# Reading the interface of a minibinder against a Phytophthora chromo domain-containing protein

The target is a chromo domain-containing protein from Phytophthora, possibly just one domain of it: MHKRVQVARSEQTKQNQKTQRLARVANFDVGDYVLRSRVDQKHNDKLLVTWIGPYQIVGADEHSFRVQHLVTGAESDVHASRLKFYADASFEVTEEIREHVAAQGIVLTVAELKEHRWNSAKRCYEILVGWKGLEPIEDSWESLSSLYKDIPVMVRQYVAATSKVQLHVTLEQL

The starting binder is a two-helix design of 68 residues: SADEERMKLLVIRQFELNQQIKAVLGYVQQNGLGPDDPRYRRAMRRYRRLRRELVEVVEEFREVKARQ

The two are predicted to dock like this:
């Protein structure tokens, strides 16, 4: 009896979290700004997804949303699975561009090392990096080992300025 | 409303900036440009300017939306 009650509570919690995530993905409202996907099929082995727009949702149906292109005014019906939010763009857009830069192998120049922290999940030290030509909102936590590989002099200078003994020890072992 | 029209303009501008940023980065990769190439240095200057403008657009959108 006790174990059945705990399992039921656990299942309900998991169900609520799953429902909340699905509702967030599919929970568009009239007035939202969105992009729509276009799947370009390739002969060989890979589908390419292109996000086009921007659009605004102007109507909702049982199975789809009516979207209006903000520049052209063109309207079309699009299934929710082909939409993503665009108006919460500062976080997602910045991350998307950062991922695109990384995928292209482009090296951004480090302007400043600002802070350090221990990342318990990854079991590593990280340093908050300010990037040359970017604003502070675009600062990112980078692993100590990765930074030391790329900019060892700057990392050593930062660590030398800190009184954190464990950071010095970690750096010696790289 | 004026705020709604401004938000639409900011969303359009954000999309344009993202497309321009992707185009600049794609140009660098497609041509195999390295840091010693003047074309690479010009592309990265343009990239940094576009990123700065993008941040400003996003900040204004948030301010306008917060008035809703």
């Amino acid at each position: 009896m006790h174990k059945r009650v705990q399992v039921a509570r656990s299942e309900q919690t998991k169900q609520n979290q799953k429902t909340q995530r699905l509702a967030r993905v599919a929970n568009f409202d009239v007035g939202d700004y969105v992009l729509r996907s276009r799947v370009d099929q390739k002969h060989n082995d890979k589908l390419l997804v292109t996000w086009i727009g921007p659009y605004q949702i102007v109507g909702a149906d049982e199975h789809s949303f009516r979207v209006q292109h903000l520049v052209t005014g063109a309207e079309s019906d699009v299934h929710a699975s082909r939409l993503k939010f665009y108006a919460d763009a500062s976080f997602e857009v910045t991350e998307e561009i950062r991922e695109h830069v990384a995928a292209q192998g482009i090296v951004l120049t480090v302007a400043e090392l600002k802070e350090h922290r221990w990342n318990s999940a990854k079991r590593c030290y990280e340093i908050l990096v300010g990037w040359k030509g970017l604003e502070p909102i675009e600062d990112s936590w980078e692993s100590l080992s990765s930074l030391y590989k790329d900019i060892p002099v700057m990392v050593r200078q930062y660590v030398a300025a800190t009184s954190k003994v464990q950071l010095h020890v970690t750096l010696e072992q790289l | 409303s004026a705020d709604e029209e401004r938000m639409k303009l900011l969303v359009i501008r954000q999309f344009e900036l993202n497309q321009q940023i992707k185009a600049v980065l794609g140009y660098v990769q497609q041509n195999g440009l390295g840091p010693d190439d003047p074309r690479y240095r010009r592309a990265m200057r343009r990239y940094r300017r576009l990123r700065r403008e993008l941040v400003e657009v996003v900040e204004e959108f948030r301010e306008v939306k917060a008035r809703q």

All structures here are computer models, and every gain or loss of binding is a prediction, not a measurement.

The site on the target includes a largely nonpolar patch around Tyr33, Pro54, Leu70 and Tyr86, a helical stretch from Val93 to Gln104, and a loop bearing Leu134 and Glu138. Each round edits the current lead, initially the starting binder, and is judged against it.

## Round 1: Q14R, K22I and G26Q

Q: What do these three edits in helix 1 do?

A: Predicted binding is stronger, and this design becomes the current lead. Where Gln14 rested on the target's Tyr86, Arg14 forms a salt bridge with Glu96 and a hydrogen bond to the Asp88 backbone. Binder position 22 gives up its own bridge to Glu96, and the isoleucine packs against the target's His100, Val101, Gln104 and Ile106. Gln26 also reaches Ile106, where glycine had no steady contact. This division of charged and nonpolar work may help, but the binder also shifts, and no single edit can take the credit.

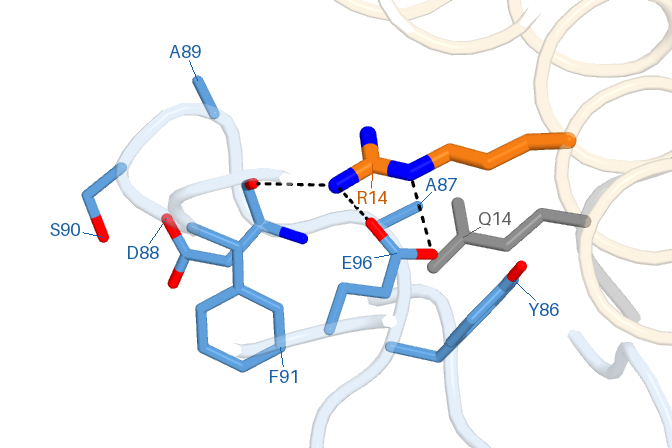
Q14R, with the old side chain gray, the new one orange, and target residues including Tyr86, Asp88 and Glu96 blue. In every panel, a dashed line is a polar contact in that particular model; the text counts only contacts that most of the models share.

## Round 2: R14Y, N18Y and Y47M

Q: How do two new tyrosines in helix 1 and a methionine in helix 2 fare?

A: Predicted binding is far weaker, with no reliable placement of the binder. In the current lead, Arg14 and Asn18 both bond to the target's Glu96, and Tyr47 hydrogen-bonds to its Glu138. Disturbing all three polar links may be too much.

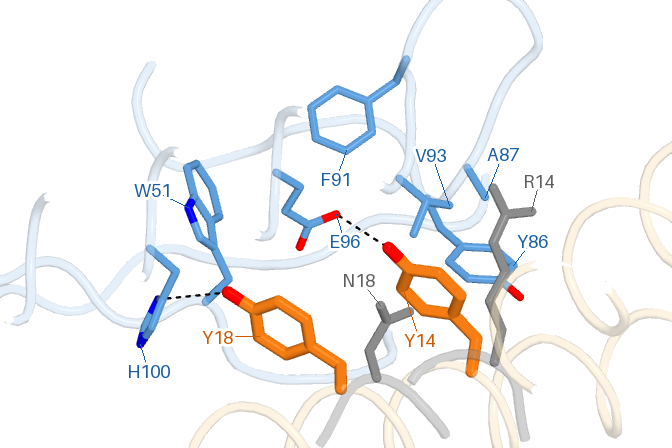
R14Y and N18Y near the target's Tyr86, Glu96 and His100.

## Round 3: R51M, L54Q and R62P

Q: What happens when helix 2 trades two arginines and a leucine?

A: The pose shifts and predicted binding drops sharply. Arg51 bonded to the target's Thr94 and Glu138, whereas methionine only grazes the surface. Gln54 keeps the target's Val93 but loses Ile97. Pro62 forfeits arginine's hydrogen bonds to the target backbone at Ala89 and Phe91, and may distort the helix. Any of these could contribute.

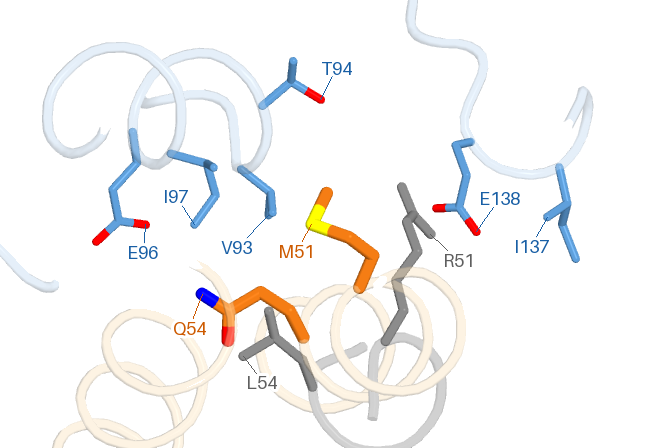
R51M and L54Q beside the target's Val93, Thr94, Ile97 and Glu138.

## Round 4: M7L, F15S and F61M

Q: What follows from replacing both phenylalanines, along with Met7?

A: Much weaker predicted binding, and no dependable pose. Met7 only brushed the target's Tyr33, but Phe61 packed against Tyr33 and Ala89, and Phe15 sat among Leu35, Gly53, Pro54, Tyr86 and His100. A small, polar serine is unlikely to fill that space, though its share of the loss is unknown.

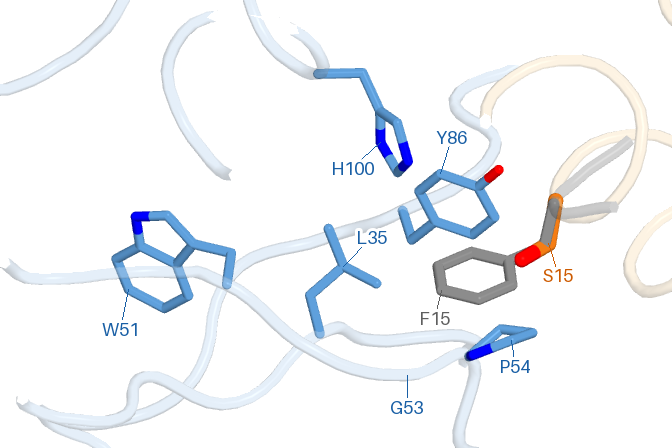
F15S among the target's Leu35, Pro54, Tyr86 and His100.

## Round 5: R14W, F15I and F61I

Q: How does the binder respond to three nonpolar replacements?

A: Predicted binding is far weaker, and the model finds no convincing arrangement. Tryptophan cannot reproduce Arg14's salt bridge to the target's Glu96, and branched isoleucines replace two flat rings that packed against the target. Being nonpolar is probably not enough without the matching shape.

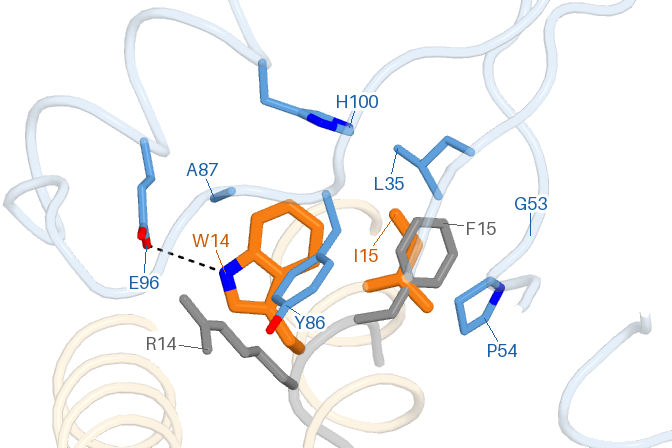
F15I and R14W near the target's Pro54, Tyr86 and Glu96.

## Round 6: V11A, R14M and Y40R

Q: What comes of two edits in helix 1 and a new arginine in helix 2?

A: Binding is predicted to weaken. Val11 touched the target's Tyr33, Pro54, Leu70, Tyr86 and Ala87, while the smaller alanine reaches only Tyr33. Met14 packs on the target's Tyr86, Ala87 and Phe91 but has no charge for Glu96. Arg40 hardly meets the target's Gly133, where tyrosine rested. Lost packing and lost charge pairing may both matter.

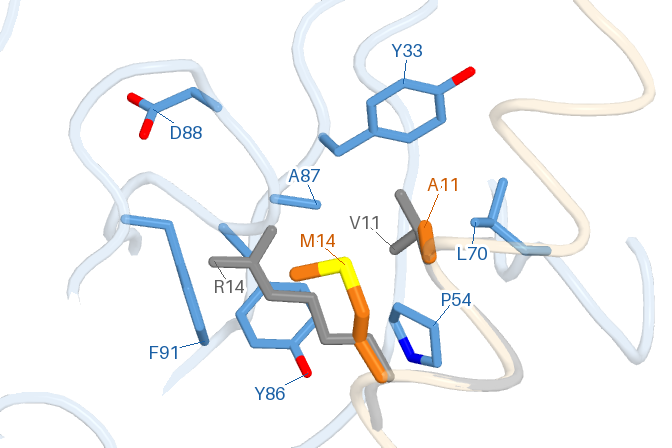
R14M and V11A beside the target's Tyr33, Leu70, Tyr86 and Phe91.

## Round 7: K8Y

Q: What does a tyrosine near the start of helix 1 do?

A: Predicted binding is about the same, so the current lead stays. Lys8 lay against the target's Tyr33 and Leu70. Tyrosine exchanges Tyr33 for His2 and adds a hydrogen bond to the Leu70 backbone, apparently an even trade.

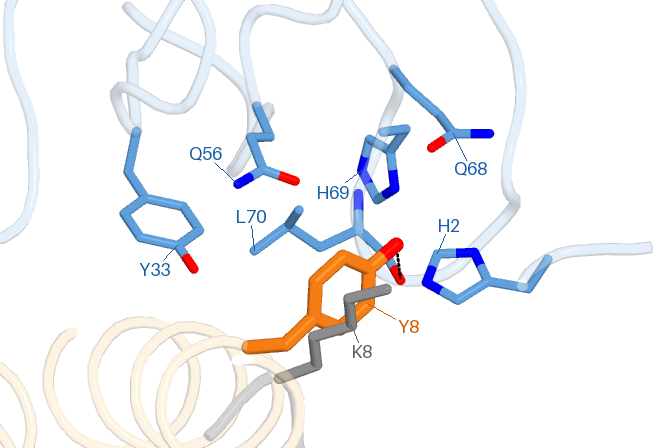
K8Y near the target's His2, Tyr33 and Leu70.

## Round 8: K8M

Q: And a methionine at the same position?

A: There is little change in predicted binding, and the edit is not kept. Met8 still packs against the target's Leu70 and makes a backbone hydrogen bond with Tyr33. Lysine's charge therefore seems dispensable here.

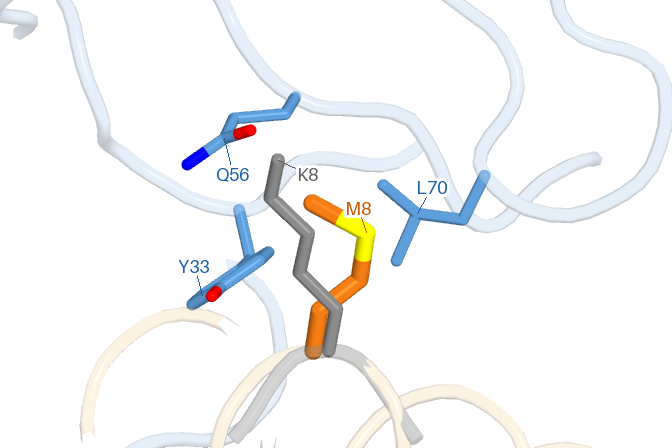
K8M beside the target's Tyr33, Gln56 and Leu70.

## Round 9: R14L, F15W and R51I

Q: What if two arginines turn nonpolar and Phe15 grows?

A: Predicted binding falls a long way. Trp15 keeps most of phenylalanine's neighbours and adds a hydrogen bond to the target's Gly53 backbone. However, Leu14 and Ile51 abandon the salt bridges to the target's Glu96 and Glu138, and the shifted binder loses most of Ile22's packing. New contacts at one position do not guarantee a gain overall.

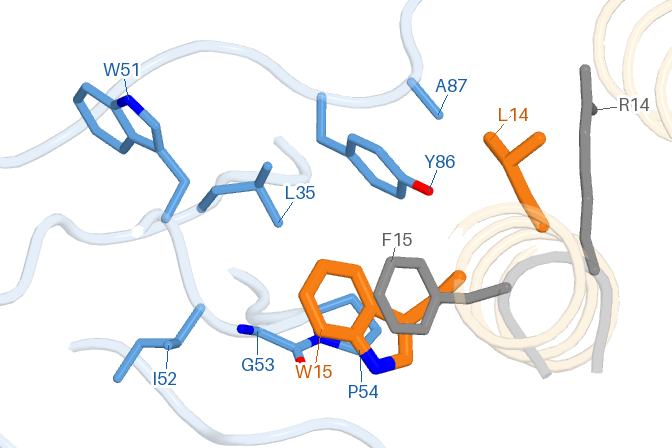
F15W and R14L near the target's Leu35, Gly53 and Tyr86.

## Round 10: N18P, I22V and R62I

Q: How do a proline and a valine in helix 1, plus an isoleucine in helix 2, compare?

A: They give weaker predicted binding. Pro18 loses asparagine's hydrogen bonds to the target's Tyr86 and Glu96 and may strain the helix. The shorter Val22 no longer reaches the target's His100 or Gln104. Ile62 packs against the target's Ala89 and Phe91, but its side chain cannot bond to their backbone as arginine's did.

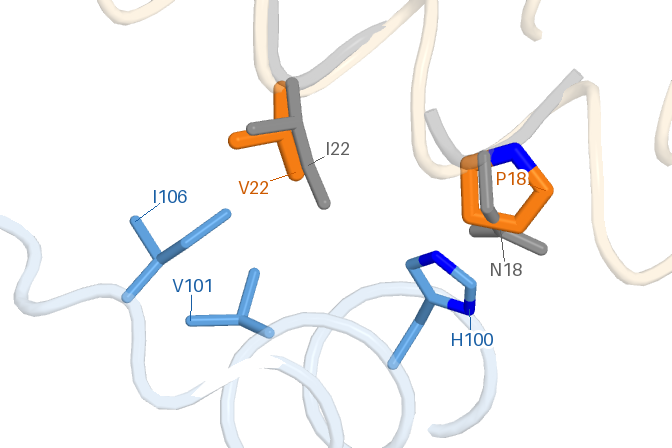
I22V and N18P by the target's His100, Val101 and Ile106, with the old binder laid onto the new pose.

## Round 11: R14N

Q: What does a short, neutral, polar side chain do at position 14?

A: On its own, this edit weakens predicted binding. Asn14 hydrogen-bonds to the target's Tyr86 but loses arginine's links to Asp88 and Glu96. The binder shifts, and its Asn18 also lets go of Glu96. Arginine's reach and charge probably matter, consistent with every other replacement of it so far.

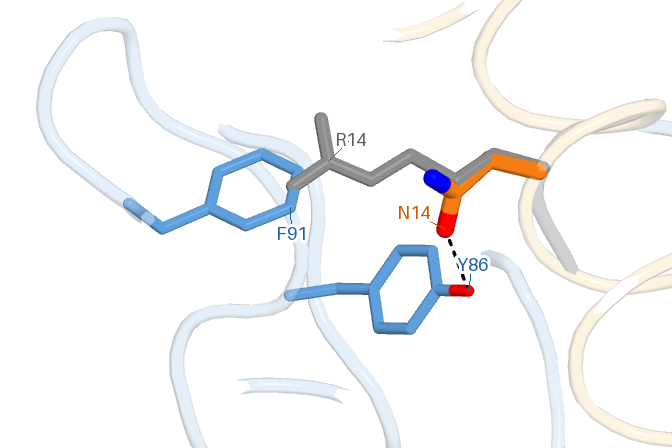
R14N near the target's Tyr86 and Phe91, with the old binder laid onto the new pose.

## Round 12: F15M

Q: How does a flexible chain compare with the ring at position 15?

A: Predicted binding is weaker. Met15 retains the target's Leu35, Pro54, Tyr86 and His100 as neighbours, losing only Gly53. Phenylalanine's rigid, flat ring may simply fit this pocket more snugly.

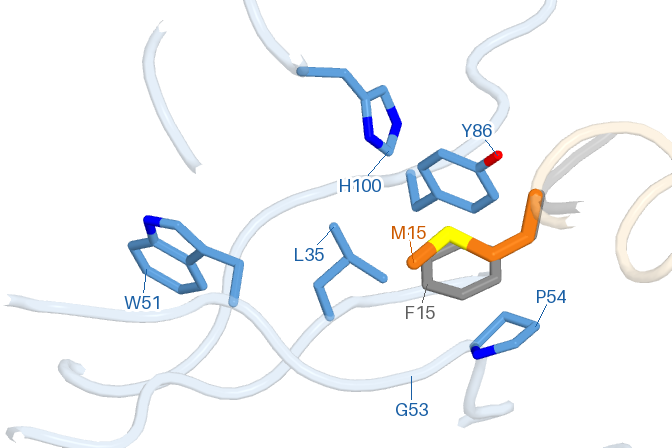
F15M among the target's Leu35, Gly53, Pro54 and Tyr86.

## Round 13: V58I

Q: What does one extra carbon do in helix 2?

A: It strengthens predicted binding, and the design becomes the current lead. Val58 touched only the target's Val93, while isoleucine also reaches Glu96, plausibly filling spare room. Farther away, the binder's Gln29 gains contacts with the target's Leu108 and Thr109, though these also appeared in round 8 without a clear benefit.

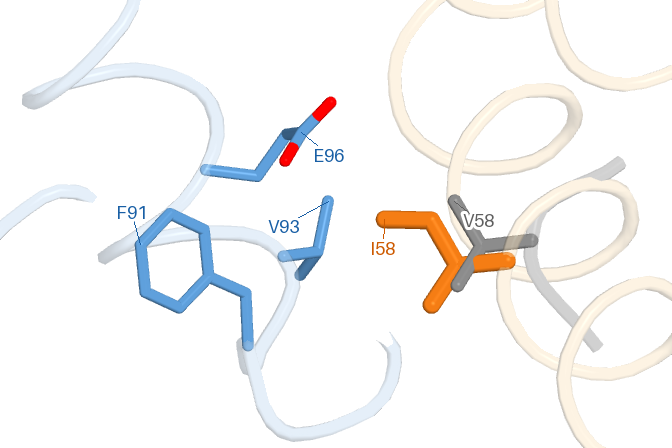
V58I beside the target's Phe91, Val93 and Glu96.

## Round 14: V55F

Q: What about a larger side chain one helical turn earlier?

A: Predicted binding holds roughly level, and Val55 stays. Both valine and phenylalanine pack only against the target's Val93, so the extra bulk seems to find nothing more to cover.

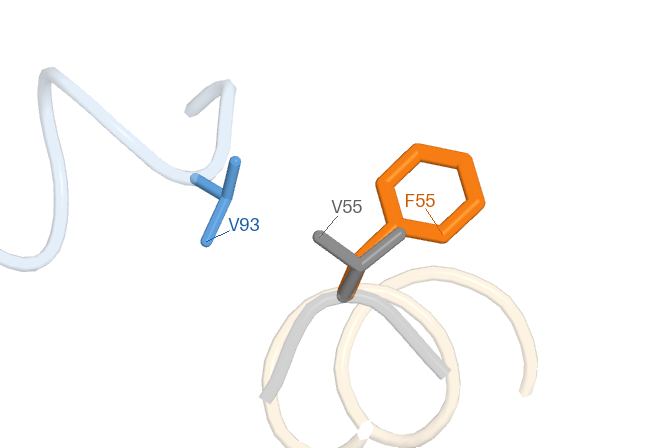
V55F next to the target's Val93.

## Round 15: I22F

Q: How does a ring fare at position 22?

A: The prediction is for weaker binding. Phe22 keeps the target's Val101 and Gln104 but loses His100 and Ile106, and the binder's Leu25 comes away from the target's Leu134. Isoleucine's compact, branched shape probably suits this spot better.

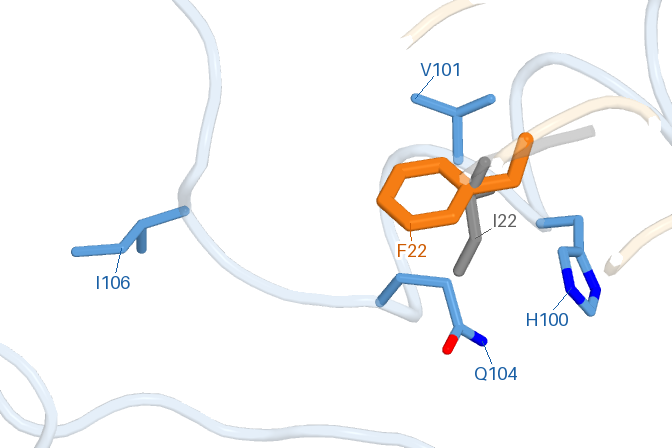
I22F among the target's His100, Val101, Gln104 and Ile106.

## Round 16: K8H

Q: What does histidine do at position 8?

A: Predicted binding declines. Lys8 rests on the target's Tyr33 in the current lead, whereas His8 touches Leu70 instead. Tyrosine also left Tyr33, without a penalty, so that loss alone does not explain the result.

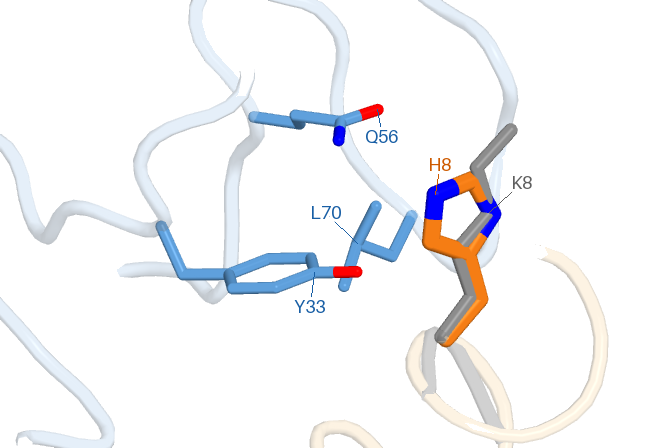
K8H near the target's Tyr33, Gln56 and Leu70.

## Round 17: Y47H

Q: And histidine at position 47, in helix 2?

A: Stronger predicted binding makes this the current lead. Like tyrosine, His47 packs against and hydrogen-bonds to the target's Glu138. The differences lie nearby: the binder's Leu25 and Met44 gain the target's Gly133, and Arg48 gains Glu135, while Gln29 and Tyr40 lose contacts. The smaller ring may let the binder settle better against this loop.

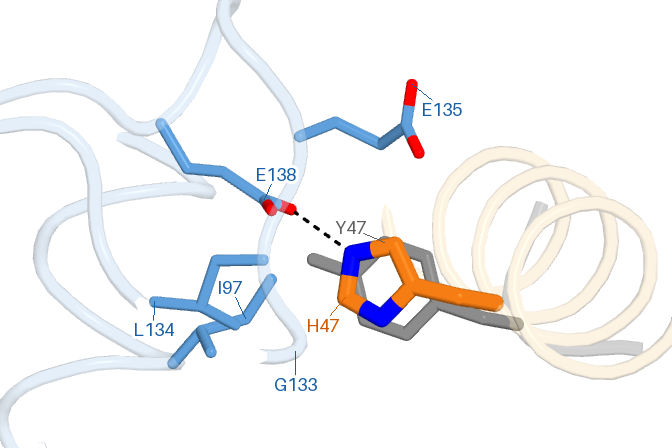
Y47H beside the target's Gly133, Leu134, Glu135 and Glu138.

## What this target wants

The best design carries Q14R, K22I, G26Q, V58I and Y47H, and its predicted binding is far stronger than the starting binder's: SADEERMKLLVIRRFELNQQIIAVLQYVQQNGLGPDDPRYRRAMRRHRRLRRELVEVIEEFREVKARQ

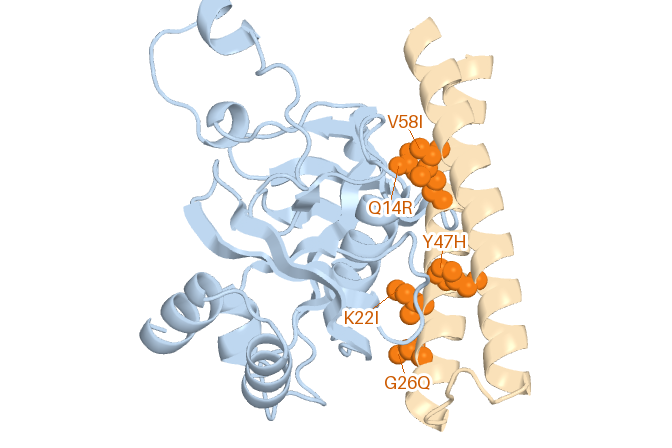
The final complex, with the target pale blue, the binder pale orange, and side chains that differ from the start as orange spheres.

In the binder's helix 1, the predictions favor phenylalanine at 15 against the target's Pro54 and Tyr86, arginine at 14 paired with Glu96, and isoleucine at 22 between His100 and Ile106. In helix 2, they favor isoleucine at 58 over the target's Val93 and histidine at 47 against Glu138.

Evidence for the binder's other key residues comes only from combined edits. It suggests keeping Val11, Leu54 and Phe61 for packing, and Asn18, Arg51 and Arg62 for polar bonds.

Binder position 55 accepts phenylalanine, and position 8 accepts tyrosine or methionine, though histidine there is disfavored. The predictions argue against removing the positive charges that face the target's Glu96 and Glu138, changing the ring at 15, placing a ring at 22 or, less certainly, putting proline in either helix.